User: The target is the molybdopterin synthase sulfur carrier subunit from Planctomycetota.

Target sequence: MGRVADEGIMLQVKLFAQARQLAGSTQIELPWSDGQNVSRLKTELGQRCPALVPLIPSLLVAINNVYAANEAEIRCSDEVACFPPVSGG

Starting antibody Fv, numbered sequentially along each chain: VH: QVQLVQSGAEVQKPGASVKVSCKASGYTFTDYLMNWVRQATGQGLEWMGWMNPEYGITGYAQKFQGRVTLTRNTSISTAYMELTSLRSEDTAVYYCATMPRIPPPGYDYFPYWGQGTLVTVSS VL: DIQLTQSPSSLSASVGDSVTITCRASQGTYSDLAWYQQRPGKVPEVLIYATSSLASGVPSRFSGSGSGTDFTLTISSLQPEDVATYYCQKWYLGLDTFGQGTRLEIK

In silico complex, binder last:
Amino acid sequence: MGRVADEGIMLQVKLFAQARQLAGSTQIELPWSDGQNVSRLKTELGQRCPALVPLIPSLLVAINNVYAANEAEIRCSDEVACFPPVSGG
Amino acid sequence: QVQLVQSGAEVQKPGASVKVSCKASGYTFTDYLMNWVRQATGQGLEWMGWMNPEYGITGYAQKFQGRVTLTRNTSISTAYMELTSLRSEDTAVYYCATMPRIPPPGYDYFPYWGQGTLVTVSS
Amino acid sequence: DIQLTQSPSSLSASVGDSVTITCRASQGTYSDLAWYQQRPGKVPEVLIYATSSLASGVPSRFSGSGSGTDFTLTISSLQPEDVATYYCQKWYLGLDTFGQGTRLEIK
């Protein structure tokens, strides 16, 4: 069974708190491609984990332990983590 | 081997409710979303909603919001679809179908379907 | 929400013909598209997943392509057993949609 787009790099995304609970997993693998950013990552998370969709607009994303804006680039070697907002939770 | 076995045909009157069951086997029940799709005679496929069996979380197509309820009993690996306030337009075959709970890229489709349950709504 | 429009709604072709069915999404997404075959009296079965990947046991005369809003299913060298209705399907952000279907008949 081959992967759809490519056999390339998989980005490991860690999920915390309510995001982990709703996904039922501590982490998820997303395909990485040139031009990946936080906005696209959030879309791919909702695509893979429909239970997360209501959280996505307020989901916090950290790249290498620093919170990042939606337009921030994600490199294939980056560590990525997602947190729900505390008050929304 | 993955298998989805649905409950038998139903005949209901307008205004009534129906509850269709879908018993899963051959896989870990909580690792897959259960989707429900219906098809009126001679018509196309119409998606109704998904249900996450682990937590009972659901998402519904807007058309069915308020009339459909998707539930499960994990101890017997069975999913349920309840449709209320039935009308003649609800006469259809109702299918359950699986999708991975966290689909890998390209796996956001329904590889396994139940055999279908005919629900007839008539006076 | 995504709407899928298939063309044509029905078609009739001869054994050996090549036919193409199109599926147009109302907006572009990064998500893939799947095709299903529903033979008369049978449940739907996946034919193509991930836009272009053949499901297990599907003959190579079936192929899928496309991206963005425009997707196609091609059946080369049509066979009598290909009489069916074909549906495209797209899952996007927790909502699923099917095309209205394309009924294929063999002359």

All structures and binding effects here are a model's predictions, not measurements.

What does light-chain Tyr92 to Asn do as a first step?

Expert: Predicted binding is much weaker. The tyrosine only grazes target Thr43 and Gln47, yet with asparagine the model cannot place the antibody reliably. Such faint contacts do not explain the loss.

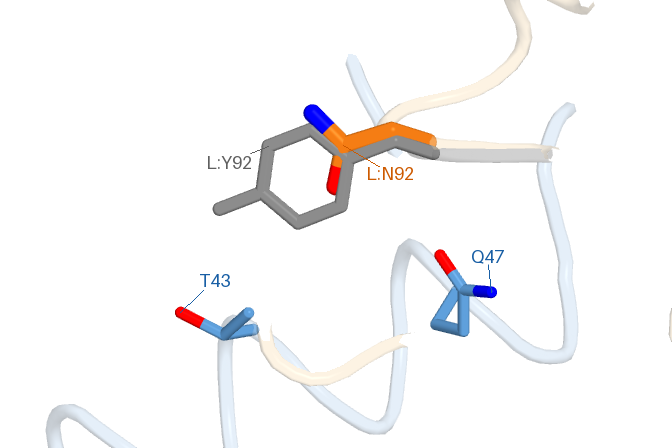
Light-chain Tyr92 (gray) to Asn (orange), with target Thr43 and Gln47 in blue. Only one of the repeated predictions is pictured each time, with dashes for its possible hydrogen bonds; the text goes by what most predictions agree on, which may be fewer bonds.

User: What about heavy-chain Ile57 to Arg?

Expert: It comes out far behind the start in the prediction. This CDR-H2 isoleucine rests against target Ala51, while arginine gives no dependable complex. A long, charged side chain may fit poorly beside that small helical residue.

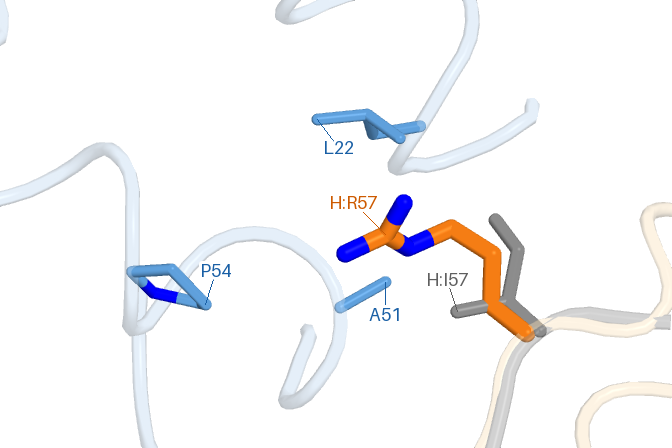
Heavy-chain Ile57 to Arg, with target Leu22, Ala51 and Pro54.

User: And heavy-chain Pro104 to Leu?

Expert: The predicted effect is strongly negative. The proline only brushes target Arg48, and the leucine variant's placement is uncertain. Proline restricts the backbone, so its role may be to shape CDR-H3.

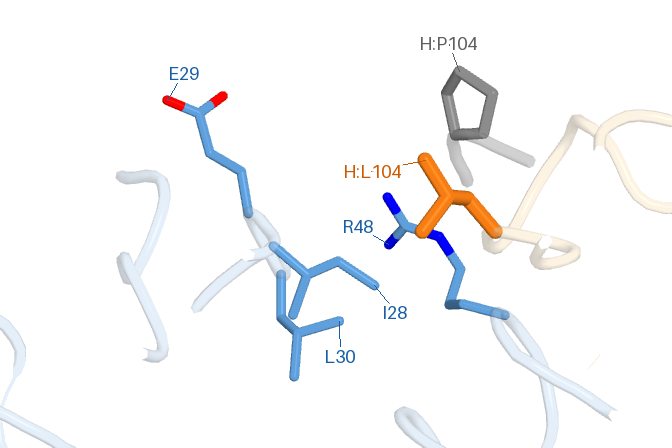
Heavy-chain Pro104 to Leu, with target Ile28, Glu29, Leu30 and Arg48.

User: How does heavy-chain Gly106 to Met fare?

Expert: It is much less likely to bind, by the model. The glycine has no lasting target contact, but methionine leaves no convincing complex. The loop may need glycine's flexibility or small size here.

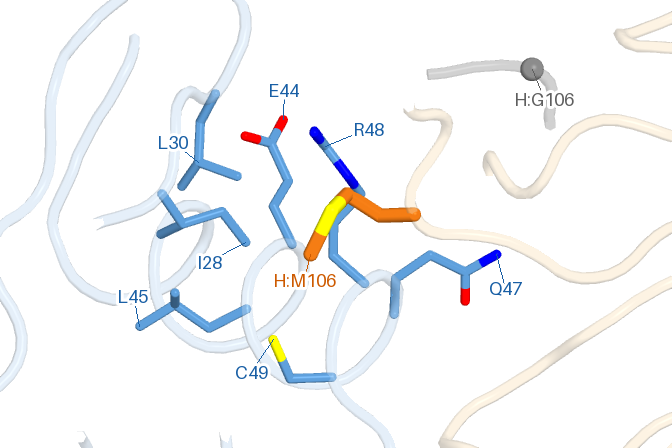
Heavy-chain Gly106 to Met, with target residues including Gln47, Arg48 and Cys49.

User: What if heavy-chain Pro105 to Val and Gly106 to Asn come together?

Expert: This is expected to be a far weaker binder, so the start remains the best design so far. Pro105 lies against target Pro31 and Arg48, and the double mutant has no reliable placement. An altered loop shape is plausible, but neither mutation can be blamed alone.

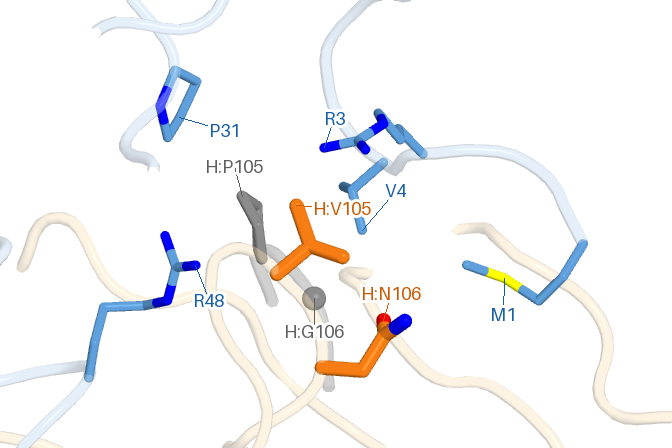
Heavy-chain Pro105 to Val and Gly106 to Asn, with target residues including Pro31 and Arg48.

User: What about heavy-chain Tyr55 to Gln?

Expert: Predicted binding is stronger, and the mutation is carried forward. The CDR-H2 tyrosine hydrogen-bonds to the backbone of target Gln21 and leans on Gln21 and Gly24. Glutamine keeps the bond without that packing, while heavy-chain Arg101 gains a bond to the backbone of target Gly24. A slimmer polar group may let both loops settle against this stretch of backbone.

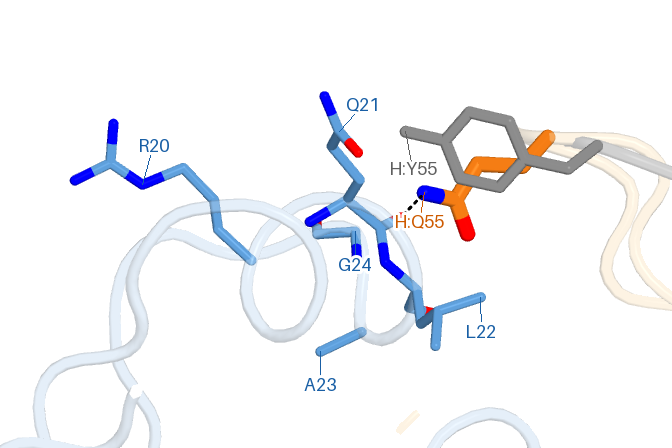
Heavy-chain Tyr55 to Gln, with target Arg20 through Gly24.

User: And heavy-chain Arg101 to Thr?

Expert: It comes out behind the best design so far in the prediction. The CDR-H3 arginine hydrogen-bonds to the backbone of target Ala23 and Gly24, whereas threonine, probably too short to reach them, only skims target Arg48 and Pro50. Packing on target Arg48 also shifts from heavy-chain Pro105 to Ile102, and light-chain Leu93 picks up target Val53, apparently without making up the loss.

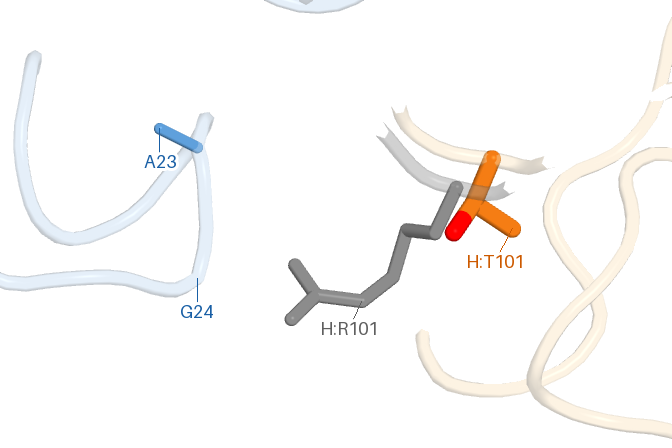
Heavy-chain Arg101 to Thr, with target Ala23 and Gly24.

User: What does heavy-chain Leu33 to Phe do?

Expert: Predicted binding is far weaker. This CDR-H1 leucine sits against target Pro50, and with phenylalanine the model finds no clear arrangement. Heavy-chain Trp50 and light-chain Trp91 already flank that proline, so another ring may not fit.

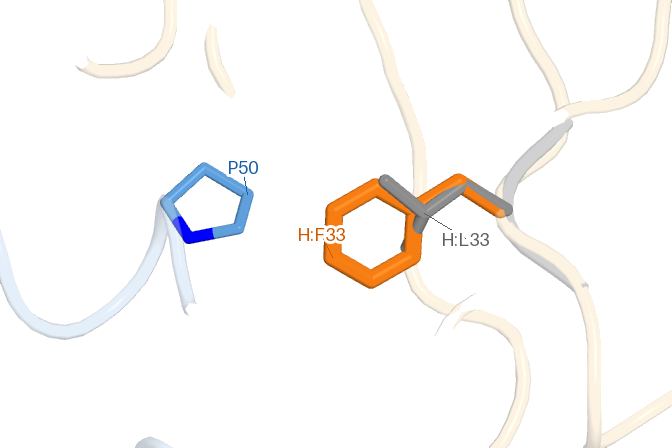
Heavy-chain Leu33 to Phe, with target Pro50.

User: How about light-chain Tyr49 to Asp?

Expert: The predicted effect is large and negative. This framework tyrosine has no persistent target contact, so contacts do not explain why the aspartate variant cannot be placed with confidence. The ring might support the neighbouring loops.

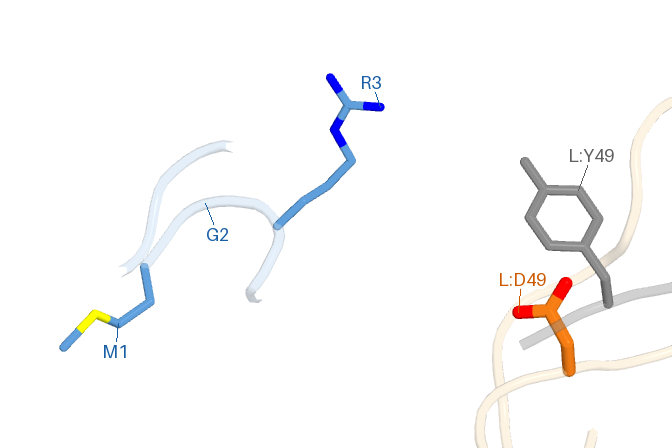
Light-chain Tyr49 to Asp, with target Met1, Gly2 and Arg3.

User: And heavy-chain Ile57 to Trp?

Expert: By the model, it is far less likely to bind. Isoleucine now touches target Leu22 as well as Ala51, and tryptophan yields no trustworthy complex. Together with the arginine result, this suggests limited room.

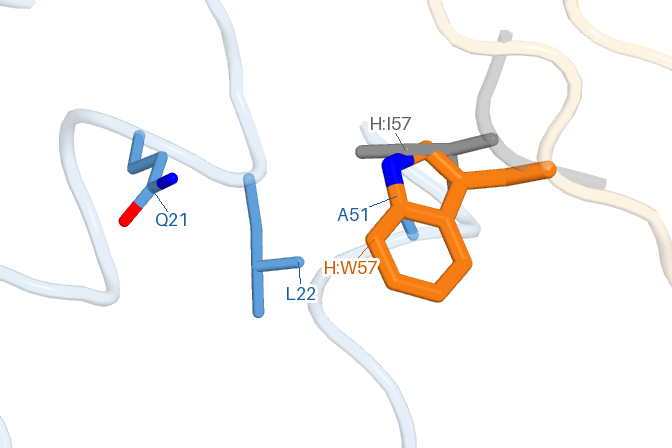
Heavy-chain Ile57 to Trp, with target Gln21, Leu22 and Ala51.

User: What happens with light-chain Trp91 to Asp?

Expert: It is expected to be a much weaker binder. The CDR-L3 tryptophan covers target Pro50 and hydrogen-bonds with target Gln47, while the aspartate variant's binding mode is unresolved. A small, charged group probably cannot replace a broad ring against proline.

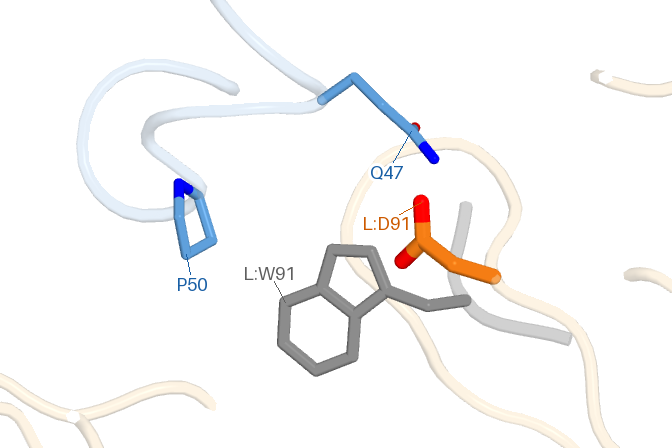
Light-chain Trp91 to Asp, with target Gln47 and Pro50.

User: What about heavy-chain Arg101 to Leu?

Expert: This step comes out far behind in the prediction, with no reliable complex. Leucine's side chain cannot make arginine's hydrogen bonds to the backbone of target Ala23 and Gly24. As with threonine, the likely problem is the loss of a long hydrogen-bond donor.

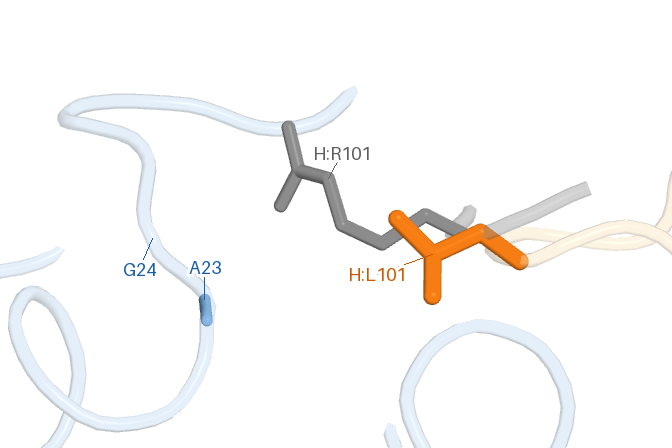
Heavy-chain Arg101 to Leu, with target Ala23 and Gly24.

User: And heavy-chain Pro103 to Lys?

Expert: The predicted effect is positive, and Lys103 joins Gln55 in the best design so far. Proline rests on target Arg48 and hydrogen-bonds to it through its own backbone. Lysine keeps both contacts and adds bonds to the backbones of target Gln47 and Arg48. The latter comes from its main chain, plausibly because lysine has the amide hydrogen that proline lacks.

Elsewhere, heavy-chain Asp108 gains a salt bridge with target Arg48, and heavy-chain Tyr32 and Tyr112 meet target Met1. Heavy-chain Arg101 loses its bond to target Gly24.

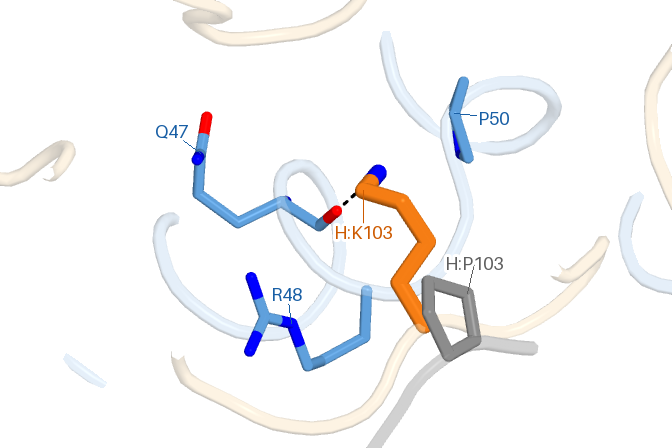
Heavy-chain Pro103 to Lys, with target Gln47, Arg48 and Pro50.

User: How does heavy-chain Ile102 to Gly fare?

Expert: Predicted binding is much weaker. Isoleucine nestles against target Ile28, Arg48 and Cys49, and with glycine the antibody's position becomes uncertain. Removing the side chain probably empties a hydrophobic patch and loosens the loop.

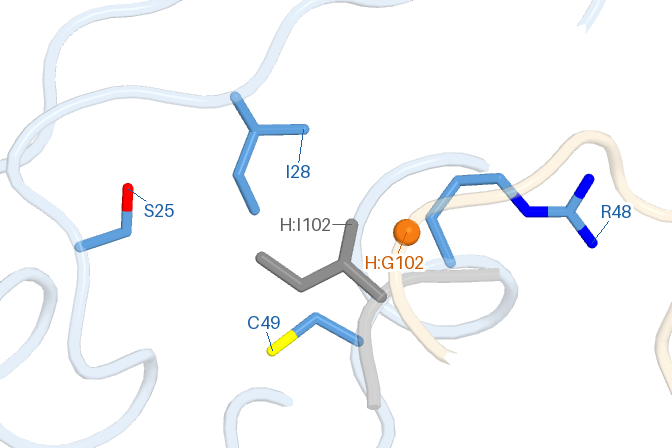
Heavy-chain Ile102 to Gly, with target Ser25, Ile28, Arg48 and Cys49.

User: What about heavy-chain Asn52 to Glu with Ile57 to Gln?

Expert: The pair comes out ahead in the prediction, and both are kept. Asn52 grazes target Leu22 and Ala51, whereas glutamate has no regular contact. Gln57 keeps isoleucine's packing on Leu22 but not on Ala51.

Heavy-chain Arg101 gains bonds to the backbone of target Gln21 and Leu22 and settles against Ala23. Meanwhile, heavy-chain Tyr32 lets go of target Met1, and heavy-chain Tyr107 of target Arg3. The benefit may come from repositioning Arg101, but neither mutation can take the credit alone.

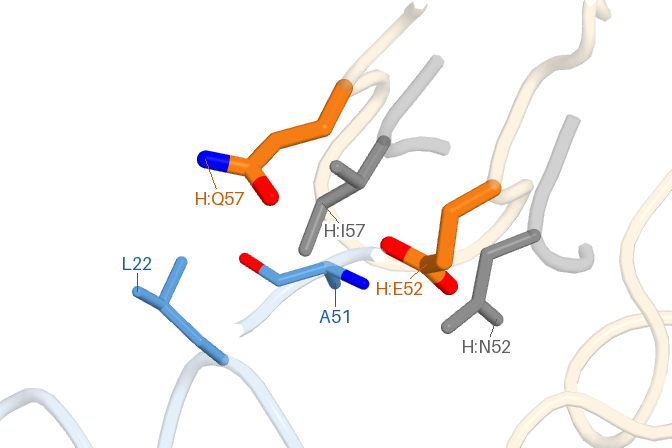
Heavy-chain Asn52 to Glu and Ile57 to Gln, with target Leu22 and Ala51.

User: And heavy-chain Ile102 to Tyr with light-chain Tyr30 to Ser?

Expert: This is expected to be a weaker binder than the best design so far. Tyr102 retains isoleucine's contacts with target Ile28 and Cys49, adds Arg48 and hydrogen-bonds to the backbone of Glu29. Heavy-chain Gln55 and Lys103 gain packing on target Leu22 and Pro50, respectively. Light-chain Tyr30, which touches target Arg40 in the starting design, has no stable contact by now, and neither does serine. The added contacts do not explain the decline, and either mutation could be responsible.

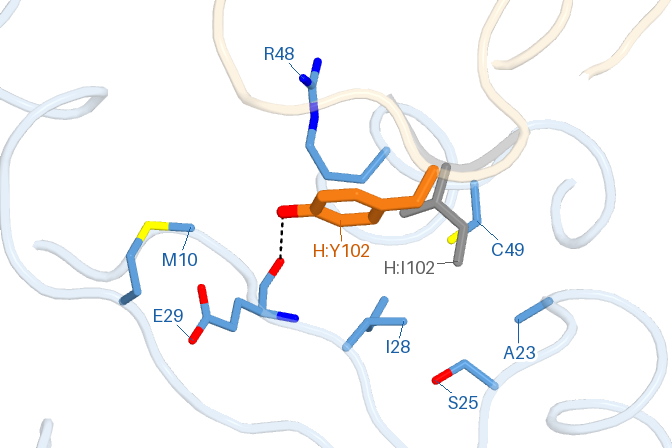
Heavy-chain Ile102 to Tyr, with target residues including Ile28, Glu29, Arg48 and Cys49.

User: What does heavy-chain Ile102 to Leu do?

Expert: Predicted binding is about the same, so isoleucine stays. Leucine keeps the contact with target Cys49 and trades Ile28 for Ala23, which looks like an even exchange of nonpolar packing.

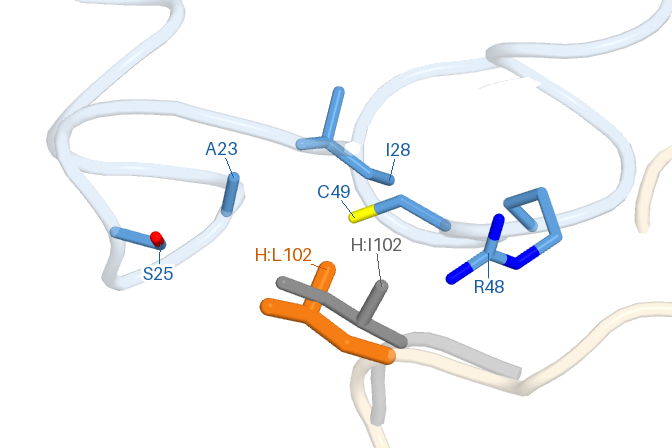
Heavy-chain Ile102 to Leu, with target residues including Ala23, Ile28 and Cys49.

User: Which design is best overall, and what does this target want from a binder?

Expert: The best carries heavy-chain Asn52 to Glu, Tyr55 to Gln, Ile57 to Gln and Pro103 to Lys, with the light chain unchanged. It is expected to be a much stronger binder than the start, and its interface is predicted with confidence.

Final sequence: VH: QVQLVQSGAEVQKPGASVKVSCKASGYTFTDYLMNWVRQATGQGLEWMGWMEPEQGQTGYAQKFQGRVTLTRNTSISTAYMELTSLRSEDTAVYYCATMPRIKPPGYDYFPYWGQGTLVTVSS VL: DIQLTQSPSSLSASVGDSVTITCRASQGTYSDLAWYQQRPGKVPEVLIYATSSLASGVPSRFSGSGSGTDFTLTISSLQPEDVATYYCQKWYLGLDTFGQGTRLEIK

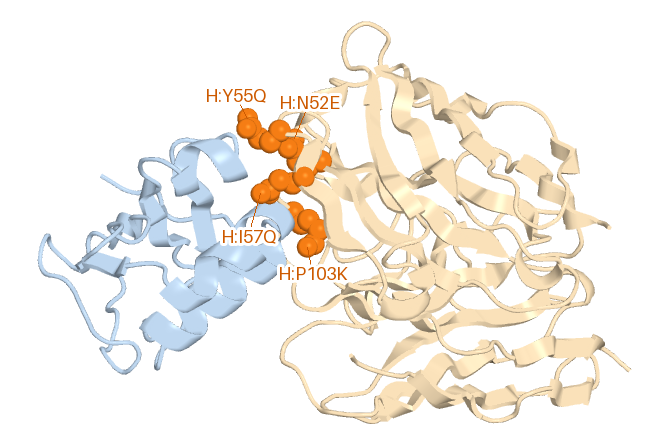
The whole final complex, with the target pale blue, the binder pale orange and side chains that differ from the start as orange spheres.

The predictions favor a grip on target Gln47 through Ala51. Heavy-chain Leu33, heavy-chain Trp50 and light-chain Trp91 surround target Pro50 with nonpolar surface. Heavy-chain Lys103 and Asp108 and the backbones of light-chain Trp91 and Leu93 hydrogen-bond to target Gln47, while heavy-chain Lys103 and Pro105 hold target Arg48.

On the heavy chain, they also favor a long donor, Arg101, reaching the backbone of target Gln21 to Ala23, and a medium aliphatic side chain at 102 against target Cys49. In CDR-H2 they prefer glutamine at 55, with Glu52 and Gln57 as a pair.

They disfavor bulky replacements at heavy-chain 33 and 57, threonine or leucine at 101, glycine at 102, and the changes tried in heavy-chain Pro104 to Gly106. Small polar replacements for light-chain Tyr49, Trp91 and Tyr92 also fare badly in the model, even though the two tyrosines make little or no contact with the target.